# Substitutions in a minibinder against the chitobiose-specific EIIA component

The binder covers a helical surface on its target, the PTS system N,N'-diacetylchitobiose-specific EIIA component. This surface mixes nonpolar side chains with glutamates, histidines, an arginine and neutral polar residues, and the 94-residue minibinder meets it with helices 1 and 4.

Target sequence: MDLEEQVMGIIINAGQSRSLCYEALRHAKNGQFTEAEGLMKEAQEFANQAHLVQTKLIEADEGSGKTKMTLVMVHAQDHLMTSMLAKELVTELIELHKRIA

Starting binder: IHRLLLRLLKLGARLFKEKFGKNPDIEKFFKKAQKIALEAAEADEGVHDEEKAEVIRRKFRREMTKLADDHLKKHNTPHAGNLGFFAEFLTDLV

Here is the predicted structure of the unmutated complex.
């Protein structure tokens, strides 16, 4: 199993998700809520892909520790978590903009 | 560490192209990023002084961040934001 390729897969998918969240927020700030919701749906799809890679790694390890955990992999998980938090926060910010529009 | 960063940049360039297709602006970003990492790896060769090593790491972080910010300002696309995320991932490693 190529851990570096899996780490990069997590990062690329998480990065696309976060970038789409920021684009969605920009649209919401301009009152373009239909566009914002479409971008958030796309962001969720990339977040799901990043999470699936993480899930596959956990399944292969079987909780036994047989999969070698590198610090680069741990670092990728940190960035995955921050991208997921960004998505949650942007979701709330879009709702706020809808209410004050 | 800078040799690892260069390897990750080469892998990232390949996987970005594989997932999102060919894009000359993204390819240009990765070529500039790889040059930054290569220069840092060469400067770090044989360095054992922690103060000198930290100067090299700060320069890498500064140049990579500027590259990503400039790219985002020029293109303002989801892919440009993604490259910024990738640059953050790399700079936080050092």
């Amino acid at each position: 199993m190529d851990l570096e390729e899996q780490v990069m897969g997590i990062i690329i998918n998480a990065g696309q998700s976060r970038s789409l969240c920021y684009e969605a927020l920009r649209h919401a700030k301009n009152g373009q809520f239909t566009e914002a919701e479409g971008l958030m749906k796309e962001a969720q799809e990339f977040a799901n892909q990043a999470h699936l890679v993480q899930t596959k790694l956990i399944e292969a390890d079987e909780g036994s520790g047989k999969t070698k955990m590198t610090l680069v992999m741990v670092h990728a998980q940190d960035h995955l978590m921050t991208s997921m938090l960004a998505k949650e926060l942007v979701t709330e910010l879009i709702e706020l903009h809808k209410r004050i529009a | 560490i800078h040799r690892l960063l260069l390897r990750l940049l080469k892998l990232g360039a390949r996987l970005f192209k594989e997932k999102f297709g060919k894009n000359p602006d993204i390819e240009k970003f990765f070529k500039k990023a790889q040059k930054i990492a290569l220069e840092a790896a060469e400067a770090d060769e044989g360095v054992h002084d922690e103060e000198k090593a930290e100067v090299i790491r700060r320069k890498f972080r500064r140049e990579m961040t500027k590259l990503a910010d400039d790219h985002l300002k020029k293109h303002n696309t989801p892919h440009a934001g993604n490259l910024g995320f990738f640059a953050e991932f790399l700079t936080d490693l050092v």

Every structure and binding outcome described here is computed rather than measured. Each mutant is compared with the parent sequence, the best design so far, and its substitution is kept only if it ranks higher.

## G81Q

What happens when glutamine replaces glycine in binder helix 4?

Result: The mutant ranks lower. G81 only grazes target S19, whereas glutamine rests against S19 and Y22. Binder F85 also picks up those two residues and loses target I11, A14 and H79, suggesting that the added bulk disturbs its seating.

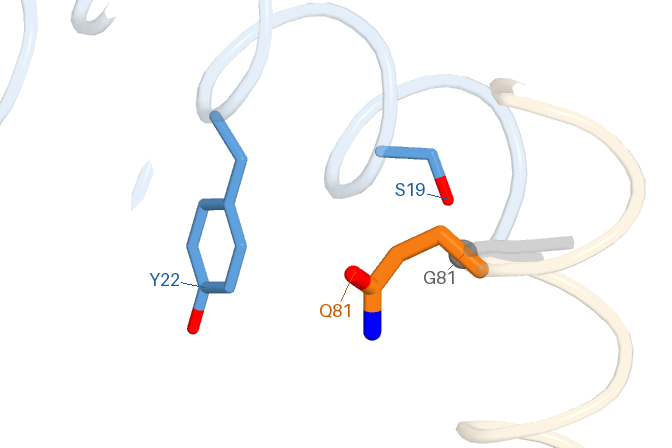
G81Q, with the old side chain in gray, the new one in orange, and target S19 and Y22 in blue. In every panel, a dashed line is a polar contact in that particular model; the discussion ignores those that don't recur across predictions.

## H79N

How does asparagine compare with histidine at binder position 79, also in helix 4?

Result: Predicted binding is about the same. A glancing contact with target Q16 becomes a hydrogen bond, while binder F85 and D92 each lose some packing, which may offset the gain.

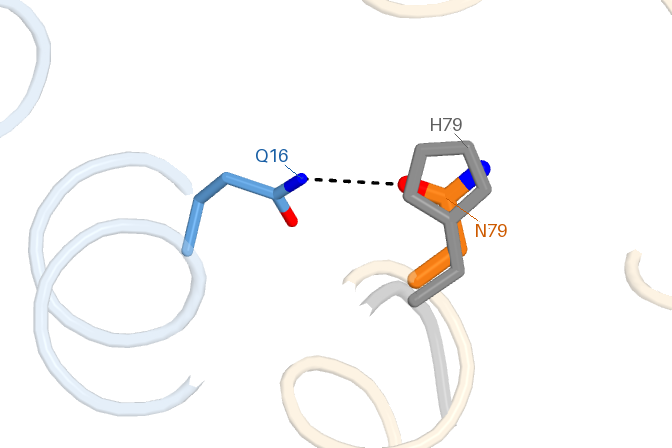
Binder substitution H79N beside target Q16.

## P78V

What does valine do in place of the neighboring proline?

Result: The modelled interface improves, and P78V enters the parent sequence. Valine keeps the backbone hydrogen bond to target S19 and the contact with L20, and adds packing against S19 and E23. Its branched side chain seems to cover this stretch of target helix more fully.

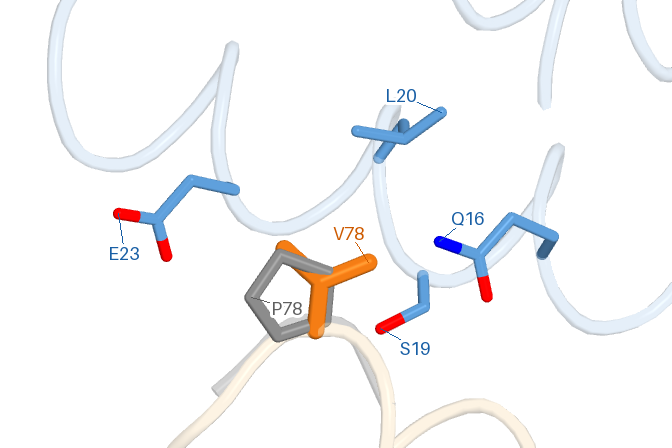
P78V with target Q16, S19, L20 and E23.

## G81A

Back at position 81, what difference does a single methyl group make?

Result: It is expected to hurt. Alanine sits more firmly against target S19 than glycine does. Binder N82 gains a backbone hydrogen bond to S19, while binder H79 loses its bond to target Q16. Since both alanine and glutamine rank lower, the helices probably approach too closely here to suit a side chain.

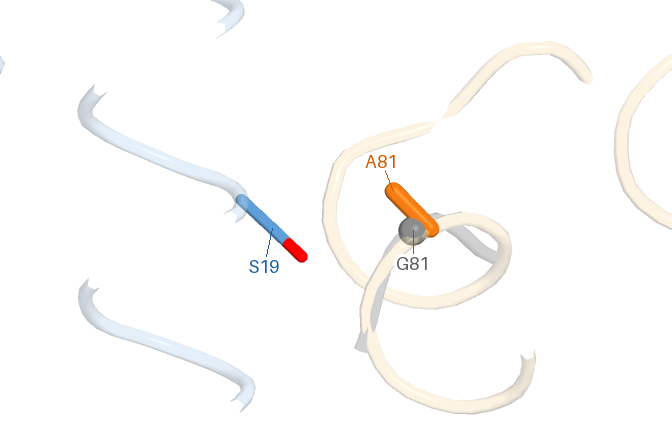
G81A next to target S19.

## F85L

How does leucine fare in place of this helix 4 phenylalanine?

Result: Predicted binding is weaker. The ring spans target I11, A14, G15, R18, H79 and S83, but leucine retains only G15 and R18. The salt bridge from binder E88 to target R18 also disappears. The target's small alanine and glycine apparently leave a hollow that a broad ring fills better.

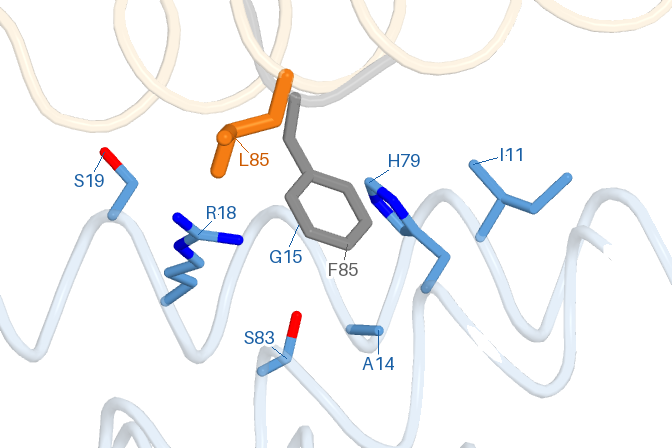
F85L among target I11, A14, G15, R18, S19, H79 and S83.

## G84K

What follows when another helix 4 glycine becomes lysine?

Result: The substitution is predicted to stabilize the complex and is carried forward. G84 has no lasting contact with the target, and lysine merely brushes target R18, while binder H79 and F89 lose hydrogen bonds. The contacts do not explain the gain; lysine's greater preference for helices is one possibility.

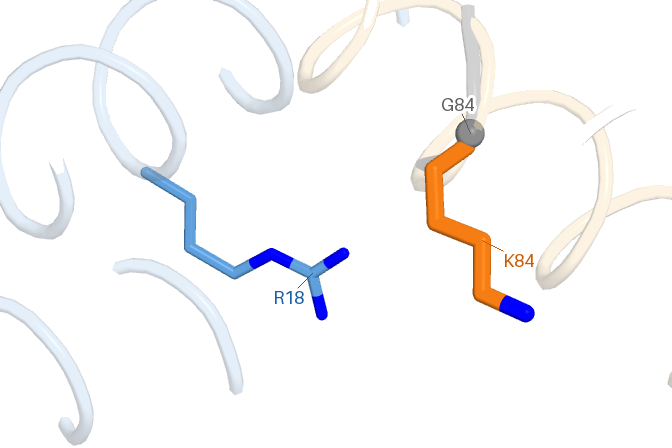
G84K near target R18.

## L11T

In binder helix 1, what is the effect of exchanging leucine for the smaller, more polar threonine?

Result: The ranking hardly moves. Threonine touches target E4, E5 and M8 just as leucine does, so this partly charged patch seems not to require a large nonpolar partner.

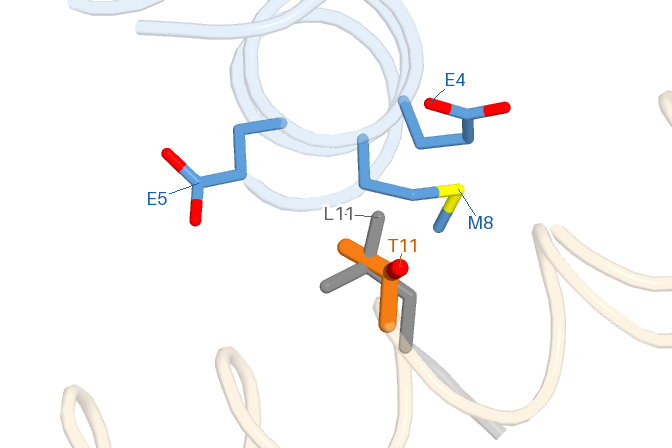
L11T against target E4, E5 and M8.

## R7K

Does it matter which basic residue occupies this helix 1 position?

Result: Predicted binding is essentially unchanged. Lysine preserves arginine's salt bridge to target E4 and also lies against that glutamate. Either source of positive charge appears to serve.

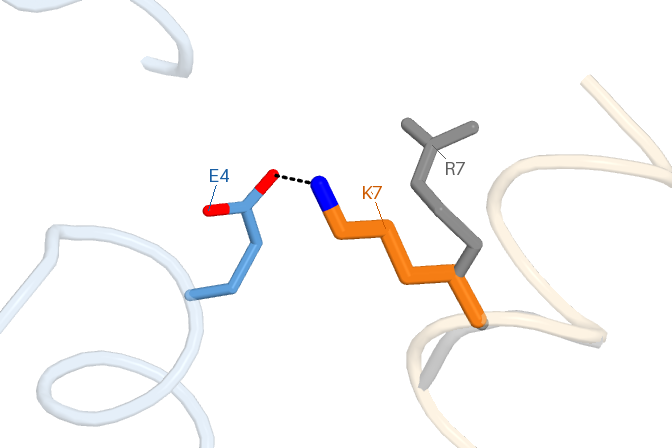
R7K beside target E4.

## L4G

What happens if a leucine near the start of helix 1 loses its side chain?

Result: The modelled interface deteriorates. L4 only skims target E4 and V72, and glycine makes no persistent contact. Binder F89 also trades target V7 for M8. With so little direct contact lost, the cost may come from glycine loosening the helix.

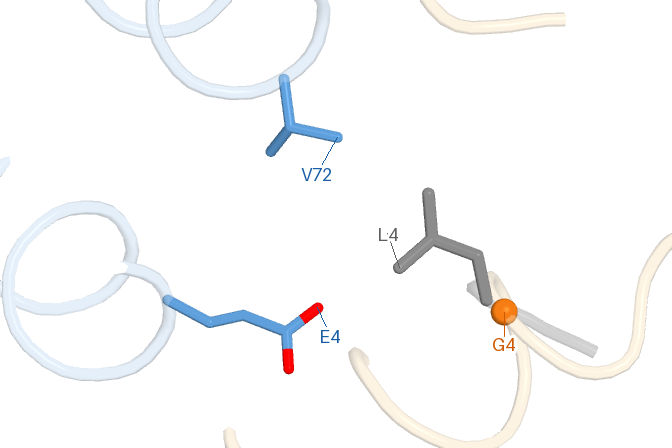
L4G with target E4 and V72.

## F86W

How does the complex respond to a larger aromatic residue at position 86 in helix 4?

Result: Predicted binding is much weaker. Tryptophan keeps target M8 and I11 and adds I12, but binder F16 loses its own contact with I12, and binder N82 loses its hydrogen bond to the backbone of target Q16. The bulky, rigid indole probably crowds its neighbors.

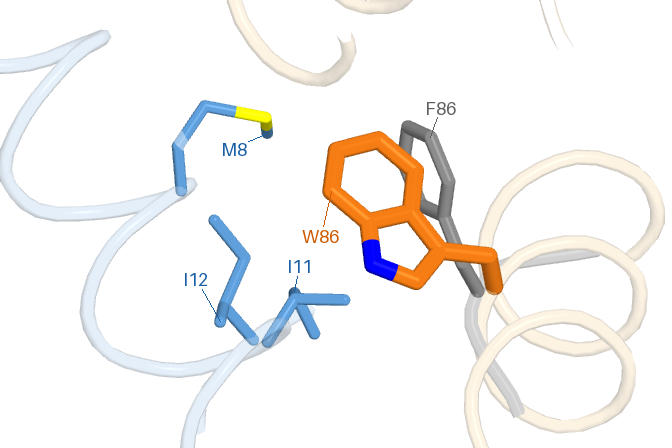
F86W against target M8, I11 and I12.

## E88Q

What if this helix 4 glutamate becomes a neutral amide of similar size?

Result: The mutant ranks far lower. The salt bridge with target R18 gives way to a faint contact, and binder F85 shifts from target I11 and A14 toward S19 and Y22. The charge pair plausibly supplies attraction and also holds the helix in position.

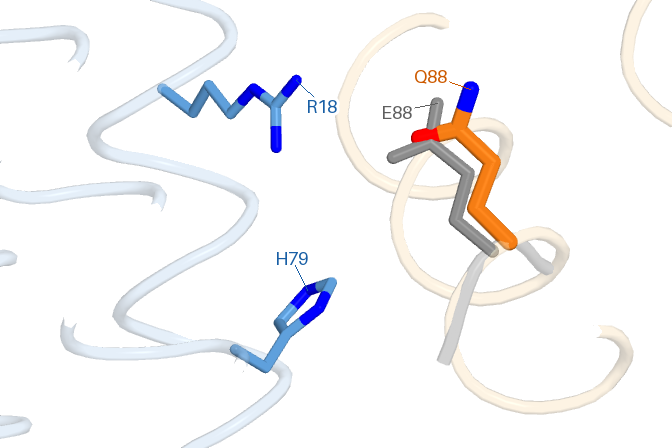
E88Q with target R18 and H79.

## L8F

What does an aromatic ring do at position 8 in helix 1?

Result: It is expected neither to help nor to hurt. Phenylalanine retains leucine's contacts with target E4 and M8 and extends to V7 and V72. Touching more of the target does not by itself raise the ranking.

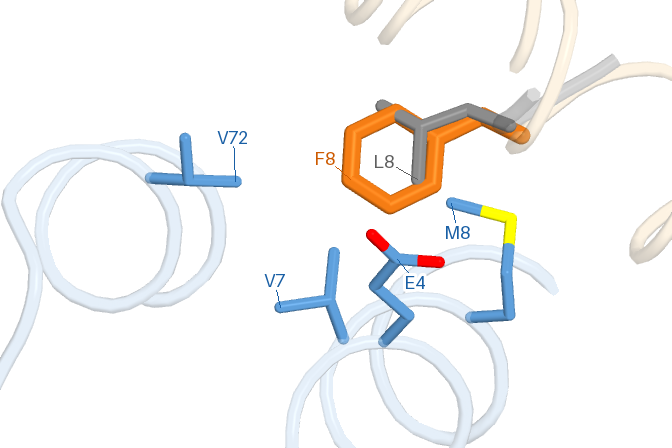
L8F among target E4, V7, M8 and V72.

## F86M

Returning to position 86, how does methionine compare with phenylalanine?

Result: Predicted binding is stronger, and F86M joins the parent sequence. Methionine adds target I12 to the existing M8 and I11 contacts, though binder L11 loses M8. Tryptophan reaches the same residues, so the likely difference is shape: a slim, flexible chain can fit this nonpolar patch without displacing its neighbors.

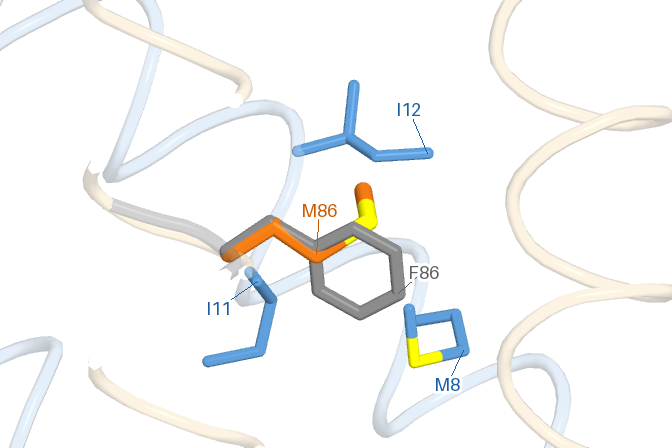
F86M against target M8, I11 and I12.

## F89Q

Farther along helix 4, what comes of exchanging phenylalanine for glutamine?

Result: This is predicted to destabilize the complex. The ring lies against target V7, I11, H75, A76 and H79. Glutamine hydrogen-bonds to both histidines but gives up the nonpolar residues, and binder F85 slides toward target S19 and Y22. The new bonds apparently cannot repay the lost packing.

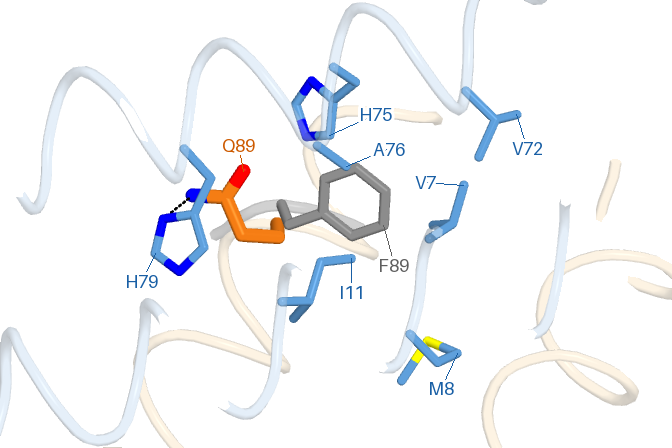
F89Q with target V7, M8, I11, V72, H75, A76 and H79.

## F89L

And what about leucine at the same position?

Result: The modelled interface deteriorates sharply. Leucine keeps target I11, H75 and H79 but misses V7 and A76, while binder F85 loses target I11, A14 and G15. Both substitutions point to a need for the ring's size and shape; glutamine's hydrogen bonds may soften a loss that leucine cannot.

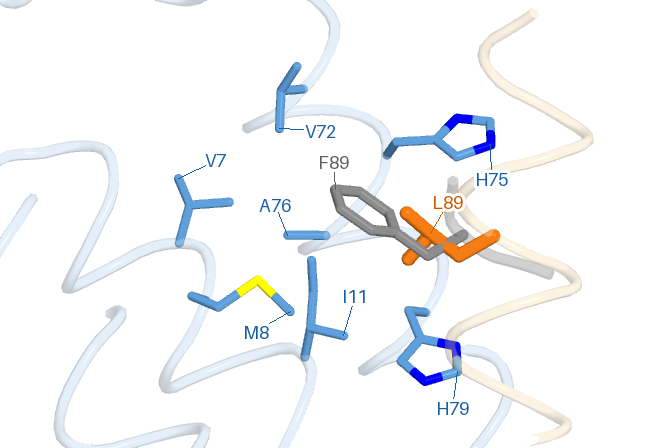
F89L with target V7, M8, I11, V72, H75, A76 and H79.

## K19M

What happens when a helix 1 lysine gives way to uncharged methionine?

Result: The mutant ranks about level with the parent sequence. Lysine hydrogen-bonds to target N13 and Q49 and leans on F46, whereas methionine settles on target I12. The new nonpolar contact may balance what is lost.

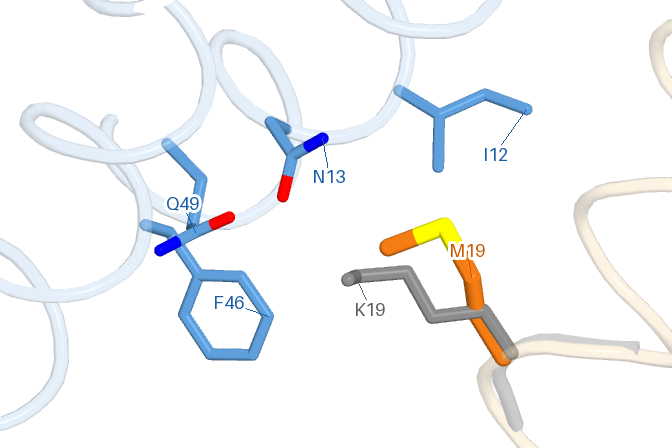
K19M with target I12, N13, F46 and Q49.

## N76V

How does valine fare in place of asparagine in a binder loop?

Result: Predicted binding holds steady. Neither residue stays in contact with the target, which is consistent with the lack of effect.

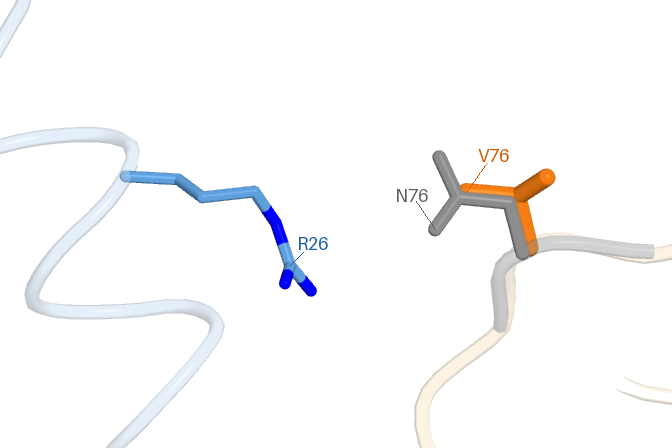
N76V shown with target R26.

## L11I

At position 11 in helix 1, does it matter where the side chain branches?

Result: The modelled interface is about as good as before. In this parent sequence leucine touches target E4 and E5, and isoleucine adds M8. Together with the threonine mutant, this suggests a tolerant position.

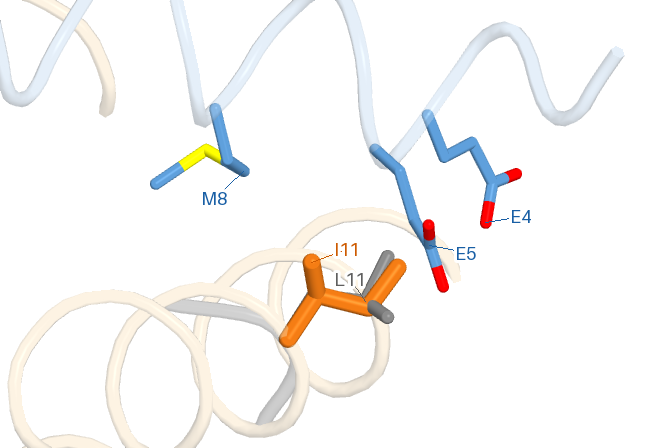
L11I against target E4, E5 and M8.

## The final design and the target's preferences

The best design carries P78V, G84K and F86M, and it ranks far higher than the starting binder.

Final binder: IHRLLLRLLKLGARLFKEKFGKNPDIEKFFKKAQKIALEAAEADEGVHDEEKAEVIRRKFRREMTKLADDHLKKHNTVHAGNLKFMAEFLTDLV

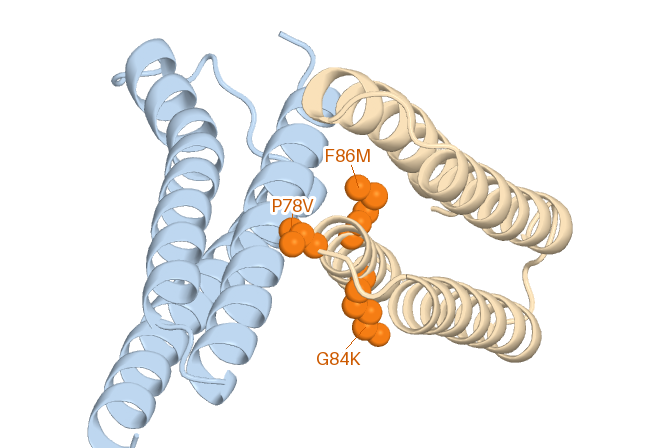
The final complex, with the target in pale blue, the binder in pale orange, and the side chains changed by P78V, G84K and F86M as orange spheres.

The predictions favor a closely fitted helix 4. They prefer phenylalanine at binder position 85, over target A14 and G15, and at 89, between target V7, I11 and the histidines. They also favor glutamate at 88 opposite target R18, flexible methionine at 86 on target M8, I11 and I12, and valine at 78 along target S19, L20 and E23. Glycine is preferred at 81, facing the target, while lysine ranks higher at the more peripheral 84.

Helix 1 accepts the substitutions tried at 7, 8, 11 and 19, but not glycine at 4. In helix 4, the predictions argue against adding a side chain at 81, placing tryptophan at 86, neutralizing 88, or giving up the rings at 85 and 89.